Designing a minibinder against Bordetella bronchiseptica CyaY

A tryptophan on the face of a β-sheet is the landmark of this site on the iron-sulfur cluster assembly protein CyaY from Bordetella bronchiseptica. Small hydrophobic and polar side chains line the neighbouring strands, with charged loops at the rim. The structures and binding effects described here are all predictions, and none of the binders has been made or tested.

The target sequence is: MTETEFLALVDQVLDSIESQADDWAAGLDVDIEATRSGNVLTLVFEDGTQVVVNAQAAMQELWVAARSGGFHYRYDGQHWNDTRGGPRLPDALSQICSEAAGVPVSVRL

The starting binder, with 63 residues and two helices, is: PTLPEVVEILSGAFVALALIIEEARKKNGKKSKKFMAKVFEKLNIILEKIFKKAVKEDKERNQ

This is the structural model for those sequences.
């Protein structure tokens, strides 16, 4: 995948996650604020917990920082796979964000 | 250092910075989300420079 293709994919993915977080805040009465700056998306939850999603173009990876640790994802043409064999990005973010929000939420990509 | 070693070091730094900023917000009651995004954006610029160098060196080793 070219760097241009990767960055376009990242833009779409981060926009989608941001939109879903805004929907959760509106639909579930949960205080969540999404802030985007370039290739970085930061989600801040009611108690100040944050989840950071960042793109590493040189590695062609998405990196996630959460209380549970740091996670790295690579795109295979269909899915964002954890480089260490964990759950895929949508499932991982669903779990991370549900714990941070205190209510079940779902990330779909 | 090898590319995997660089990845592990920078992964740790990325998480540590995120946790430090989170704790500072909780202790100070600040809600400036734009400030935190700018800090991570600047970090990303530094990380990209380091990764570009490490990837280039990895390619040279695997010729």
């Amino acid at each position: 995948m070219t760097e241009t293709e990767f960055l376009a994919l990242v833009d779409q993915v981060l926009d989608s996650i941001e939109s879903q977080a805004d929907d959760w805040a509106a639909g579930l009465d949960v205080d969540i604020e999404a802030t985007r700056s370039g290739n970085v998306l930061t989600l801040v939850f009611e108690d100040g917990t944050q989840v950071v999603v960042n793109a590493q173009a040189a590695m062609q990876e998405l990196w996630v920082a959460a209380r549970s640790g740091g996670f790295h994802y690579r795109y295979d043409g269909q899915h964002w796979n954890d480089t260490r064999g964990g759950p895929r990005l949508p499932d991982a973010l669903s779990q991370i964000c549900s714990e941070a929000a205190g209510v079940p939420v779902s990330v779909r990509l | 250092p090898t590319l995997p070693e660089v990845v592990e070091i920078l992964s740790g730094a990325f998480v540590a910075l995120a946790l430090i900023i989170e704790e500072a917000r909780k202790k100070n009651g600040k809600k400036s989300k734009k400030f935190m995004a700018k800090v991570f954006e600047k970090l990303n610029i530094i990380l990209e420079k380091i990764f570009k160098k490490a990837v280039k060196e990895d390619k040279e080793r695997n010729q």

On binder helix 1, L10, S11 and F14 gather around that tryptophan, target W63, while E8 and E22 form salt bridges with target R84 and R67. Helix 2 runs from binder K33, beside target E33, to binder F51, which also meets W63. Every mutation is in the binder and is made on the current lead, the best design up to that point.

1. What does S11Y/K26N, both in helix 1, do to the starting design? It gives a poorer predicted binder. Binder S11 lies against target W63 and hydrogen-bonds to target H72, while K26 touches target G48, close to the like charge of R67. The mutant cannot be placed reliably, so its contacts are unknown. Tyrosine may be too bulky for the serine's niche, but the two mutations are not separated.

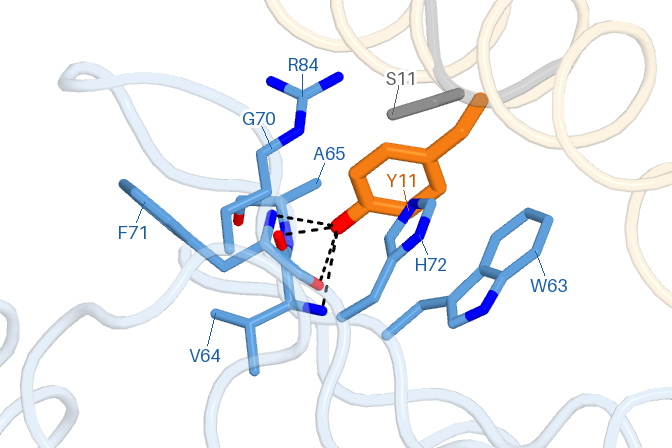
S11Y is shown with the old side chain in gray, the new one in orange, and target residues including W63, H72 and R84 in blue. Throughout, dashed lines are the polar contacts of just the one model drawn; the discussion ignores those that don't recur across predictions.

2. How does E41V in helix 2 fare? Predicted binding is about the same, and the start remains the current lead. The glutamate hydrogen-bonds to target S37, whereas valine only grazes target S37 and V40. That bond apparently contributes little, as is common where water can take over as a partner.

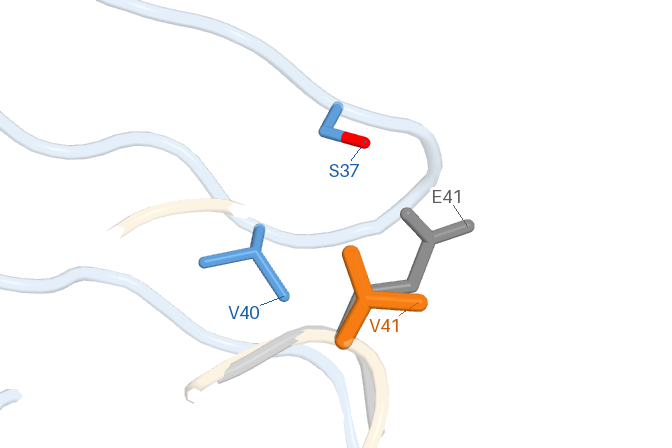
E41V is shown beside target S37 and V40.

3. Does I21L in helix 1 make a difference? The design is neither a better nor a poorer predicted binder. Isoleucine and leucine both make only marginal contact with target Q50, so moving the branch on an equally large side chain leaves the interface much as it was.

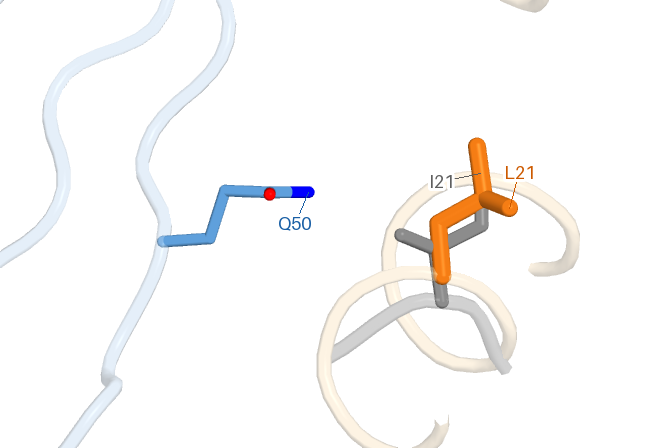
I21L is shown with target Q50.

4. What follows from K33L/E41D in helix 2? The result is a comparable predicted binder. Binder L33 gives up the lysine's salt bridge to target E33, stays against E33 and T35, and adds target V44. Binder D41, shorter than glutamate, loses the hydrogen bond to target S37. The gain and losses may offset one another, or each may be small.

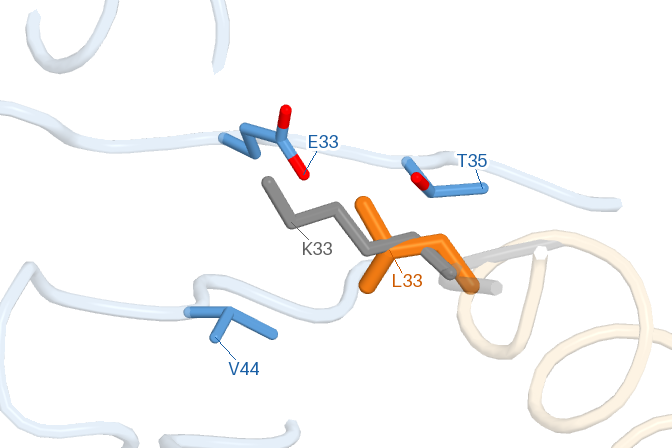
K33L is shown with target E33, T35 and V44.

5. And K33I on its own? Predicted binding again holds level, so the start is retained. Like leucine, isoleucine rests against target E33, T35 and V44 without a salt bridge. In this setting, the added hydrophobic contact seems worth about as much as the charge pair it replaces.

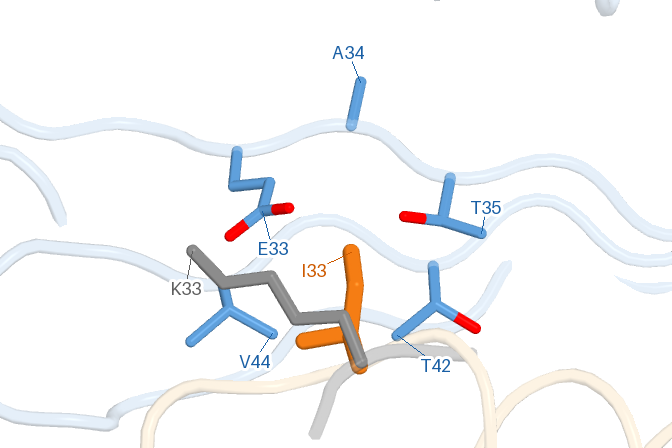
K33I is shown among target E33, T35, T42 and V44.

6. What happens with I21A/R25Y, a turn apart on helix 1? This is a far better predicted binder and becomes the current lead. Binder A21 sits against target Q50, which isoleucine hardly reached, and Y25 extends the arginine's contact with target V44 to D47 and G48 in the target's adjoining loop. Binder E22 shifts from target Q50 toward G48, while the contacts of binder V7 with target M59 and of the A18 backbone with Q50 disappear. Plausibly the small alanine lets the helix settle as the flat ring covers the loop, although neither mutation can be credited alone.

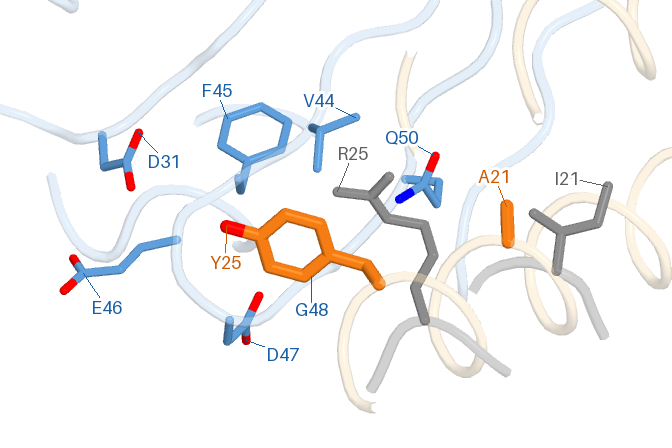
I21A/R25Y is shown with target V44, D47, G48 and Q50.

7. How does A21I/E48T, one mutation in each helix, compare? It is a far poorer predicted binder and is dropped. Isoleucine at 21 again scarcely meets target Q50. Binder E48 lies along target Q56 and A57 and hydrogen-bonds to the backbone of A57 and A58, whereas the shorter threonine bonds only to Q56. Binder L10 and F14 also lose target W63, despite some new contacts elsewhere along helix 1. The binder appears to be seated differently, and either mutation could be responsible.

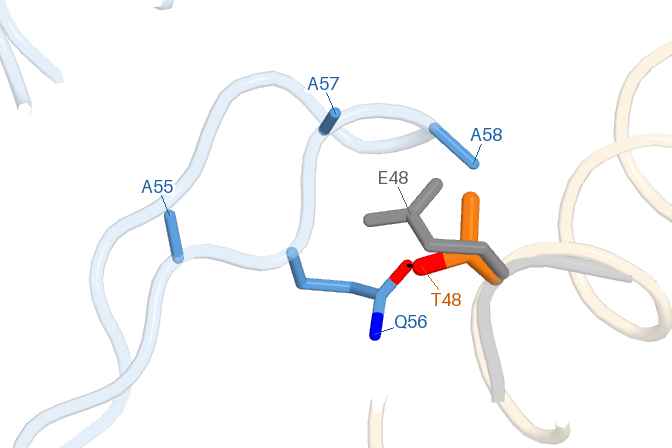
E48T is shown with target A55, Q56, A57 and A58.

8. What does K33I do now that A21 and Y25 are present? It yields a better predicted binder, which takes over as the current lead. Lysine and isoleucine both touch target E33 and V44, and the salt bridge is lost, so the contacts alone do not explain the gain. Perhaps a hydrophobic side chain fits better once binder Y25 also covers V44. Set beside design 5, this shows that a mutation's value can depend on its background.

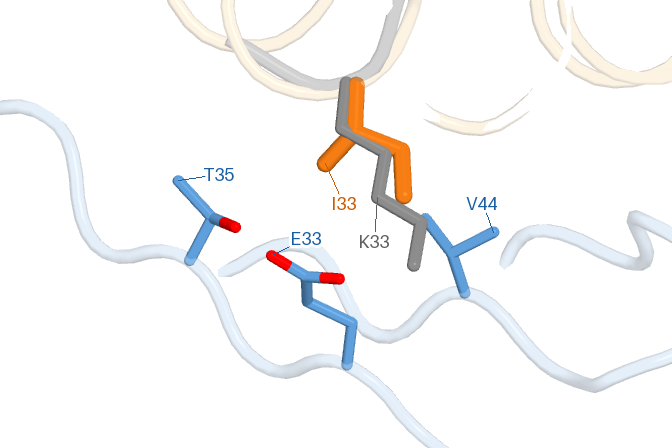
K33I is shown against target E33, T35 and V44.

9. Does reversing a charge on helix 2 with K52E matter? Predicted binding is essentially unchanged, and K52 stays. Either side chain merely brushes target A58, which suggests that the position is too peripheral for its charge to count.

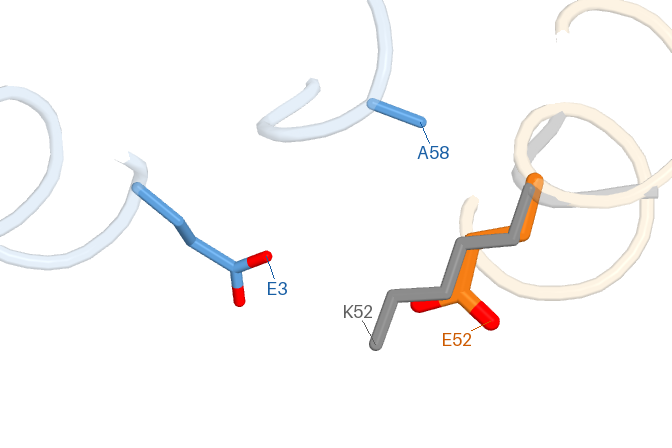
K52E is shown near target E3 and A58.

10. What is the effect of L47S in helix 2? A better predicted binder results, and the mutation is carried forward. Leucine leans on target Q56, while serine forms a hydrogen bond to it. Meanwhile binder N44 loses its own bond to Q56, and binder F14 loses contact with target V52. A small hydroxyl group probably suits the glutamine's polar amide better than a bulky hydrocarbon does.

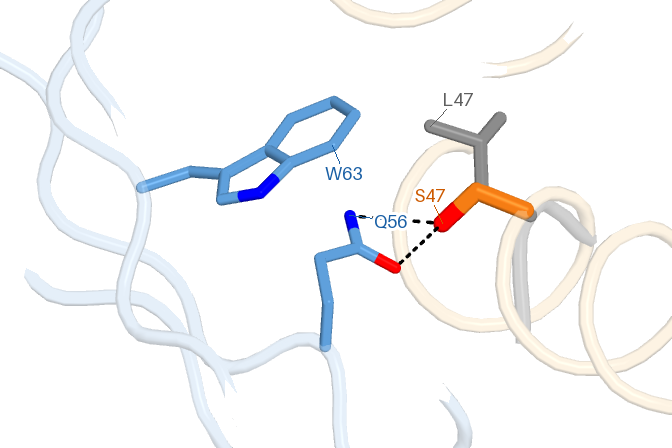
L47S is shown with target Q56 and W63.

11. How does the current lead respond to A21H? The mutant is a poorer predicted binder, so alanine stays. Histidine keeps the contact with target Q50 and adds a hydrogen bond to it, and binder F40 gains target V40, but binder E22 loses target T49. Fitting a larger, polar ring here may cost more than the new bond repays.

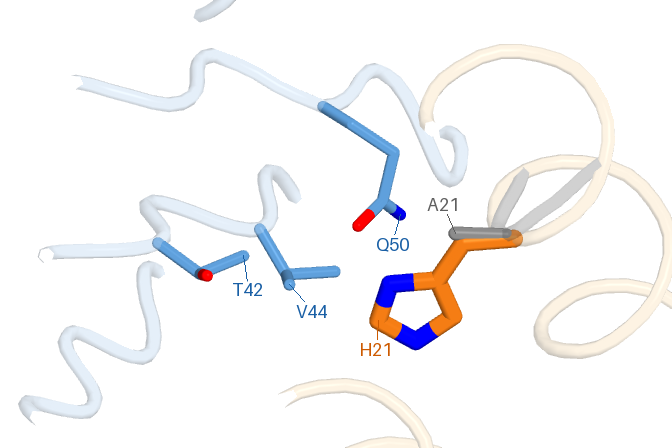
A21H is shown with target T42, V44 and Q50.

12. What comes of E22N in helix 1? It is about as good a predicted binder as the current lead, which stands. Glutamate touches target G48 and T49 and pairs with target R67. Asparagine keeps only G48, while binder L19 comes to rest against R67. Either this salt bridge at the rim is worth little, or the leucine contact makes up for it.

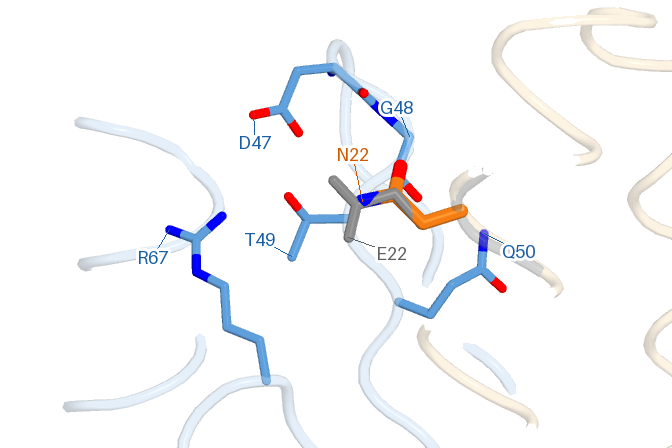
E22N is shown with target G48, T49 and R67.

13. Does adding a hydroxyl with F40Y in helix 2 change anything? Predicted binding hardly moves, and F40 is kept. Both rings lie on target V52. Tyrosine also reaches target V40 and T42 and hydrogen-bonds to Q50, while binder A37 loses target T35. The cost of stripping water from the hydroxyl may help cancel the extra contacts.

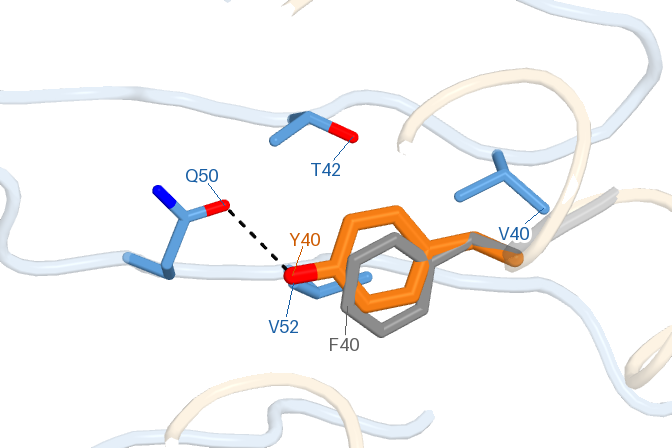
F40Y is shown with target V40, T42, Q50 and V52.

14. Where does K52M stand? It is on a par with the current lead as a predicted binder and is not adopted. Methionine settles against target A58, where lysine only skims target E3 and A58. With positive, negative and hydrophobic side chains all faring alike, this edge position seems permissive.

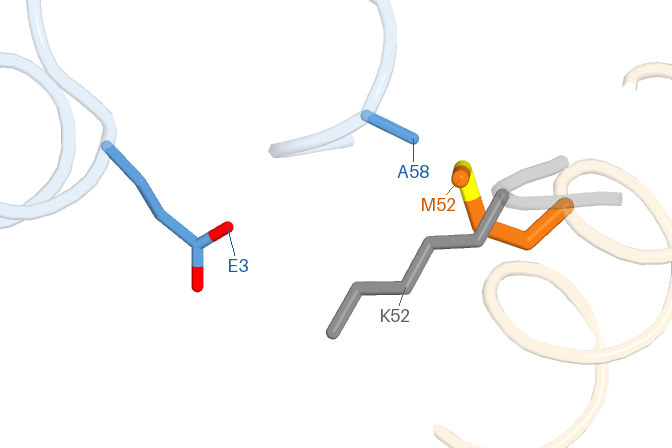
K52M is shown beside target E3 and A58.

15. What about A37S in helix 2? This is an equivalent predicted binder, leaving the current lead in place. Alanine and serine both sit against target T35. The new hydroxyl makes no hydrogen bond to the target, so the two small residues appear to do the same job.

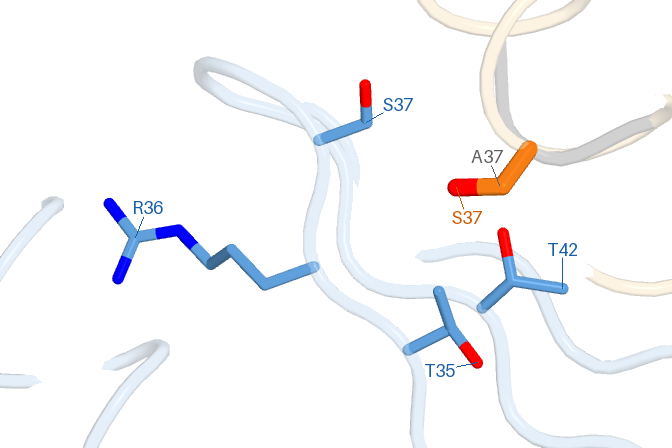
Binder mutation A37S is shown with target T35, R36, S37 and T42.

16. How does N44S, in the middle of helix 2, turn out? The design is a far poorer predicted binder and is set aside. Binder N44 touches target V40 and hydrogen-bonds to both target N54 and the backbone of A55. No dependable bound arrangement emerges for the serine variant. The likely reason is that an amide can donate and accept hydrogen bonds across a span that the shorter serine cannot cover.

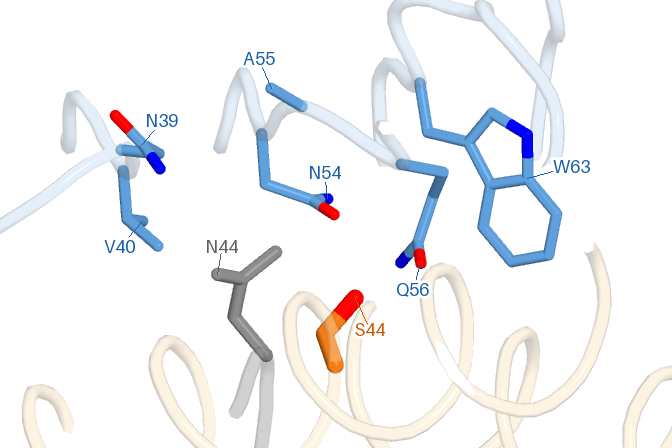
N44S is shown laid onto the earlier design's pose, with target V40, N54, A55 and Q56.

17. What does the larger side chain of A18L do in helix 1? Predicted binding stays much the same, and alanine is retained. Alanine lies just within reach of target Q50 and V52, while leucine presses on target Q50, V51, A65 and A66. Binder A21 and E22 gain hydrogen bonds with Q50, but V15, A21 and E22 lose their close fit against target A65, Q50 and G48, respectively. The added bulk seems to redistribute contacts with no net benefit.

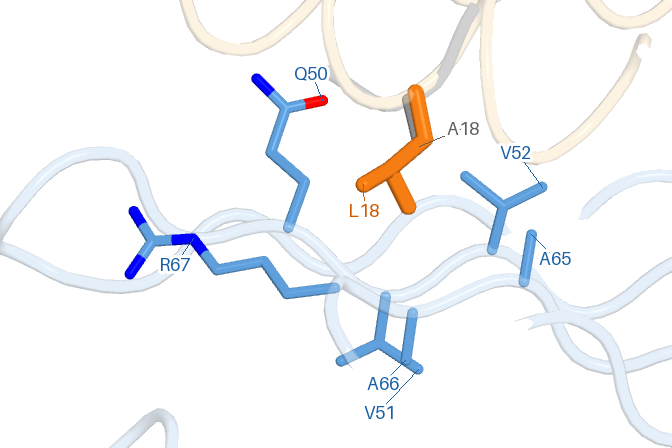
A18L is shown with target Q50, V51, A65 and A66.

The best of the series is design 10, which carries I21A/R25Y/K33I/L47S and is a far better predicted binder than the start.

Its sequence is: PTLPEVVEILSGAFVALALIAEEAYKKNGKKSIKFMAKVFEKLNIISEKIFKKAVKEDKERNQ

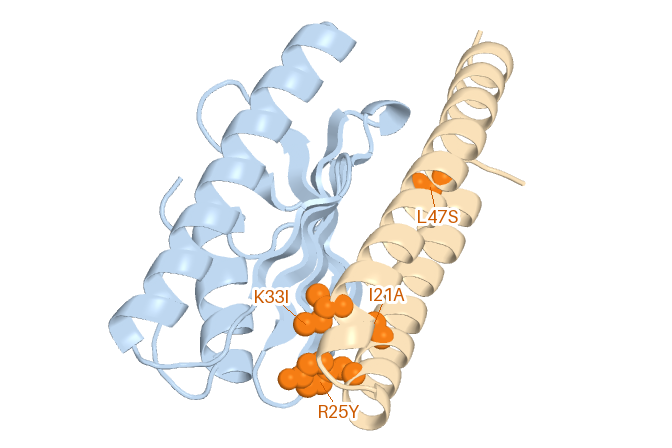
The whole final complex is shown with the target in pale blue, the binder in pale orange, and the side chains that differ from the start as orange spheres.

The predictions favor a binder that combines hydrophobic cover of the sheet with well-placed polar groups. In the final model, binder V7, L10, S11, F14 and F51 surround target W63, although none is varied alone. The clearest requirement is asparagine at binder position 44, bridging target N54 and the A55 backbone. Nearby, serine is preferred to leucine at binder 47, facing target Q56. Glutamate at binder 48 reaches the backbone of target A57 and A58 and looks worth keeping, though the evidence is a double mutation.

At the other end of the site, the predictions favor a small alanine at binder 21 together with tyrosine at 25, over target Q50, V44 and the loop at D47. With that pair present, they also favor isoleucine at binder 33. Binder positions 18, 22, 37, 40, 41 and 52 tolerate the substitutions tried, and extra contacts there bring no clear predicted gain. The changes to avoid are shortening N44 to serine, placing histidine at 21, and the pairs A21I/E48T and S11Y/K26N.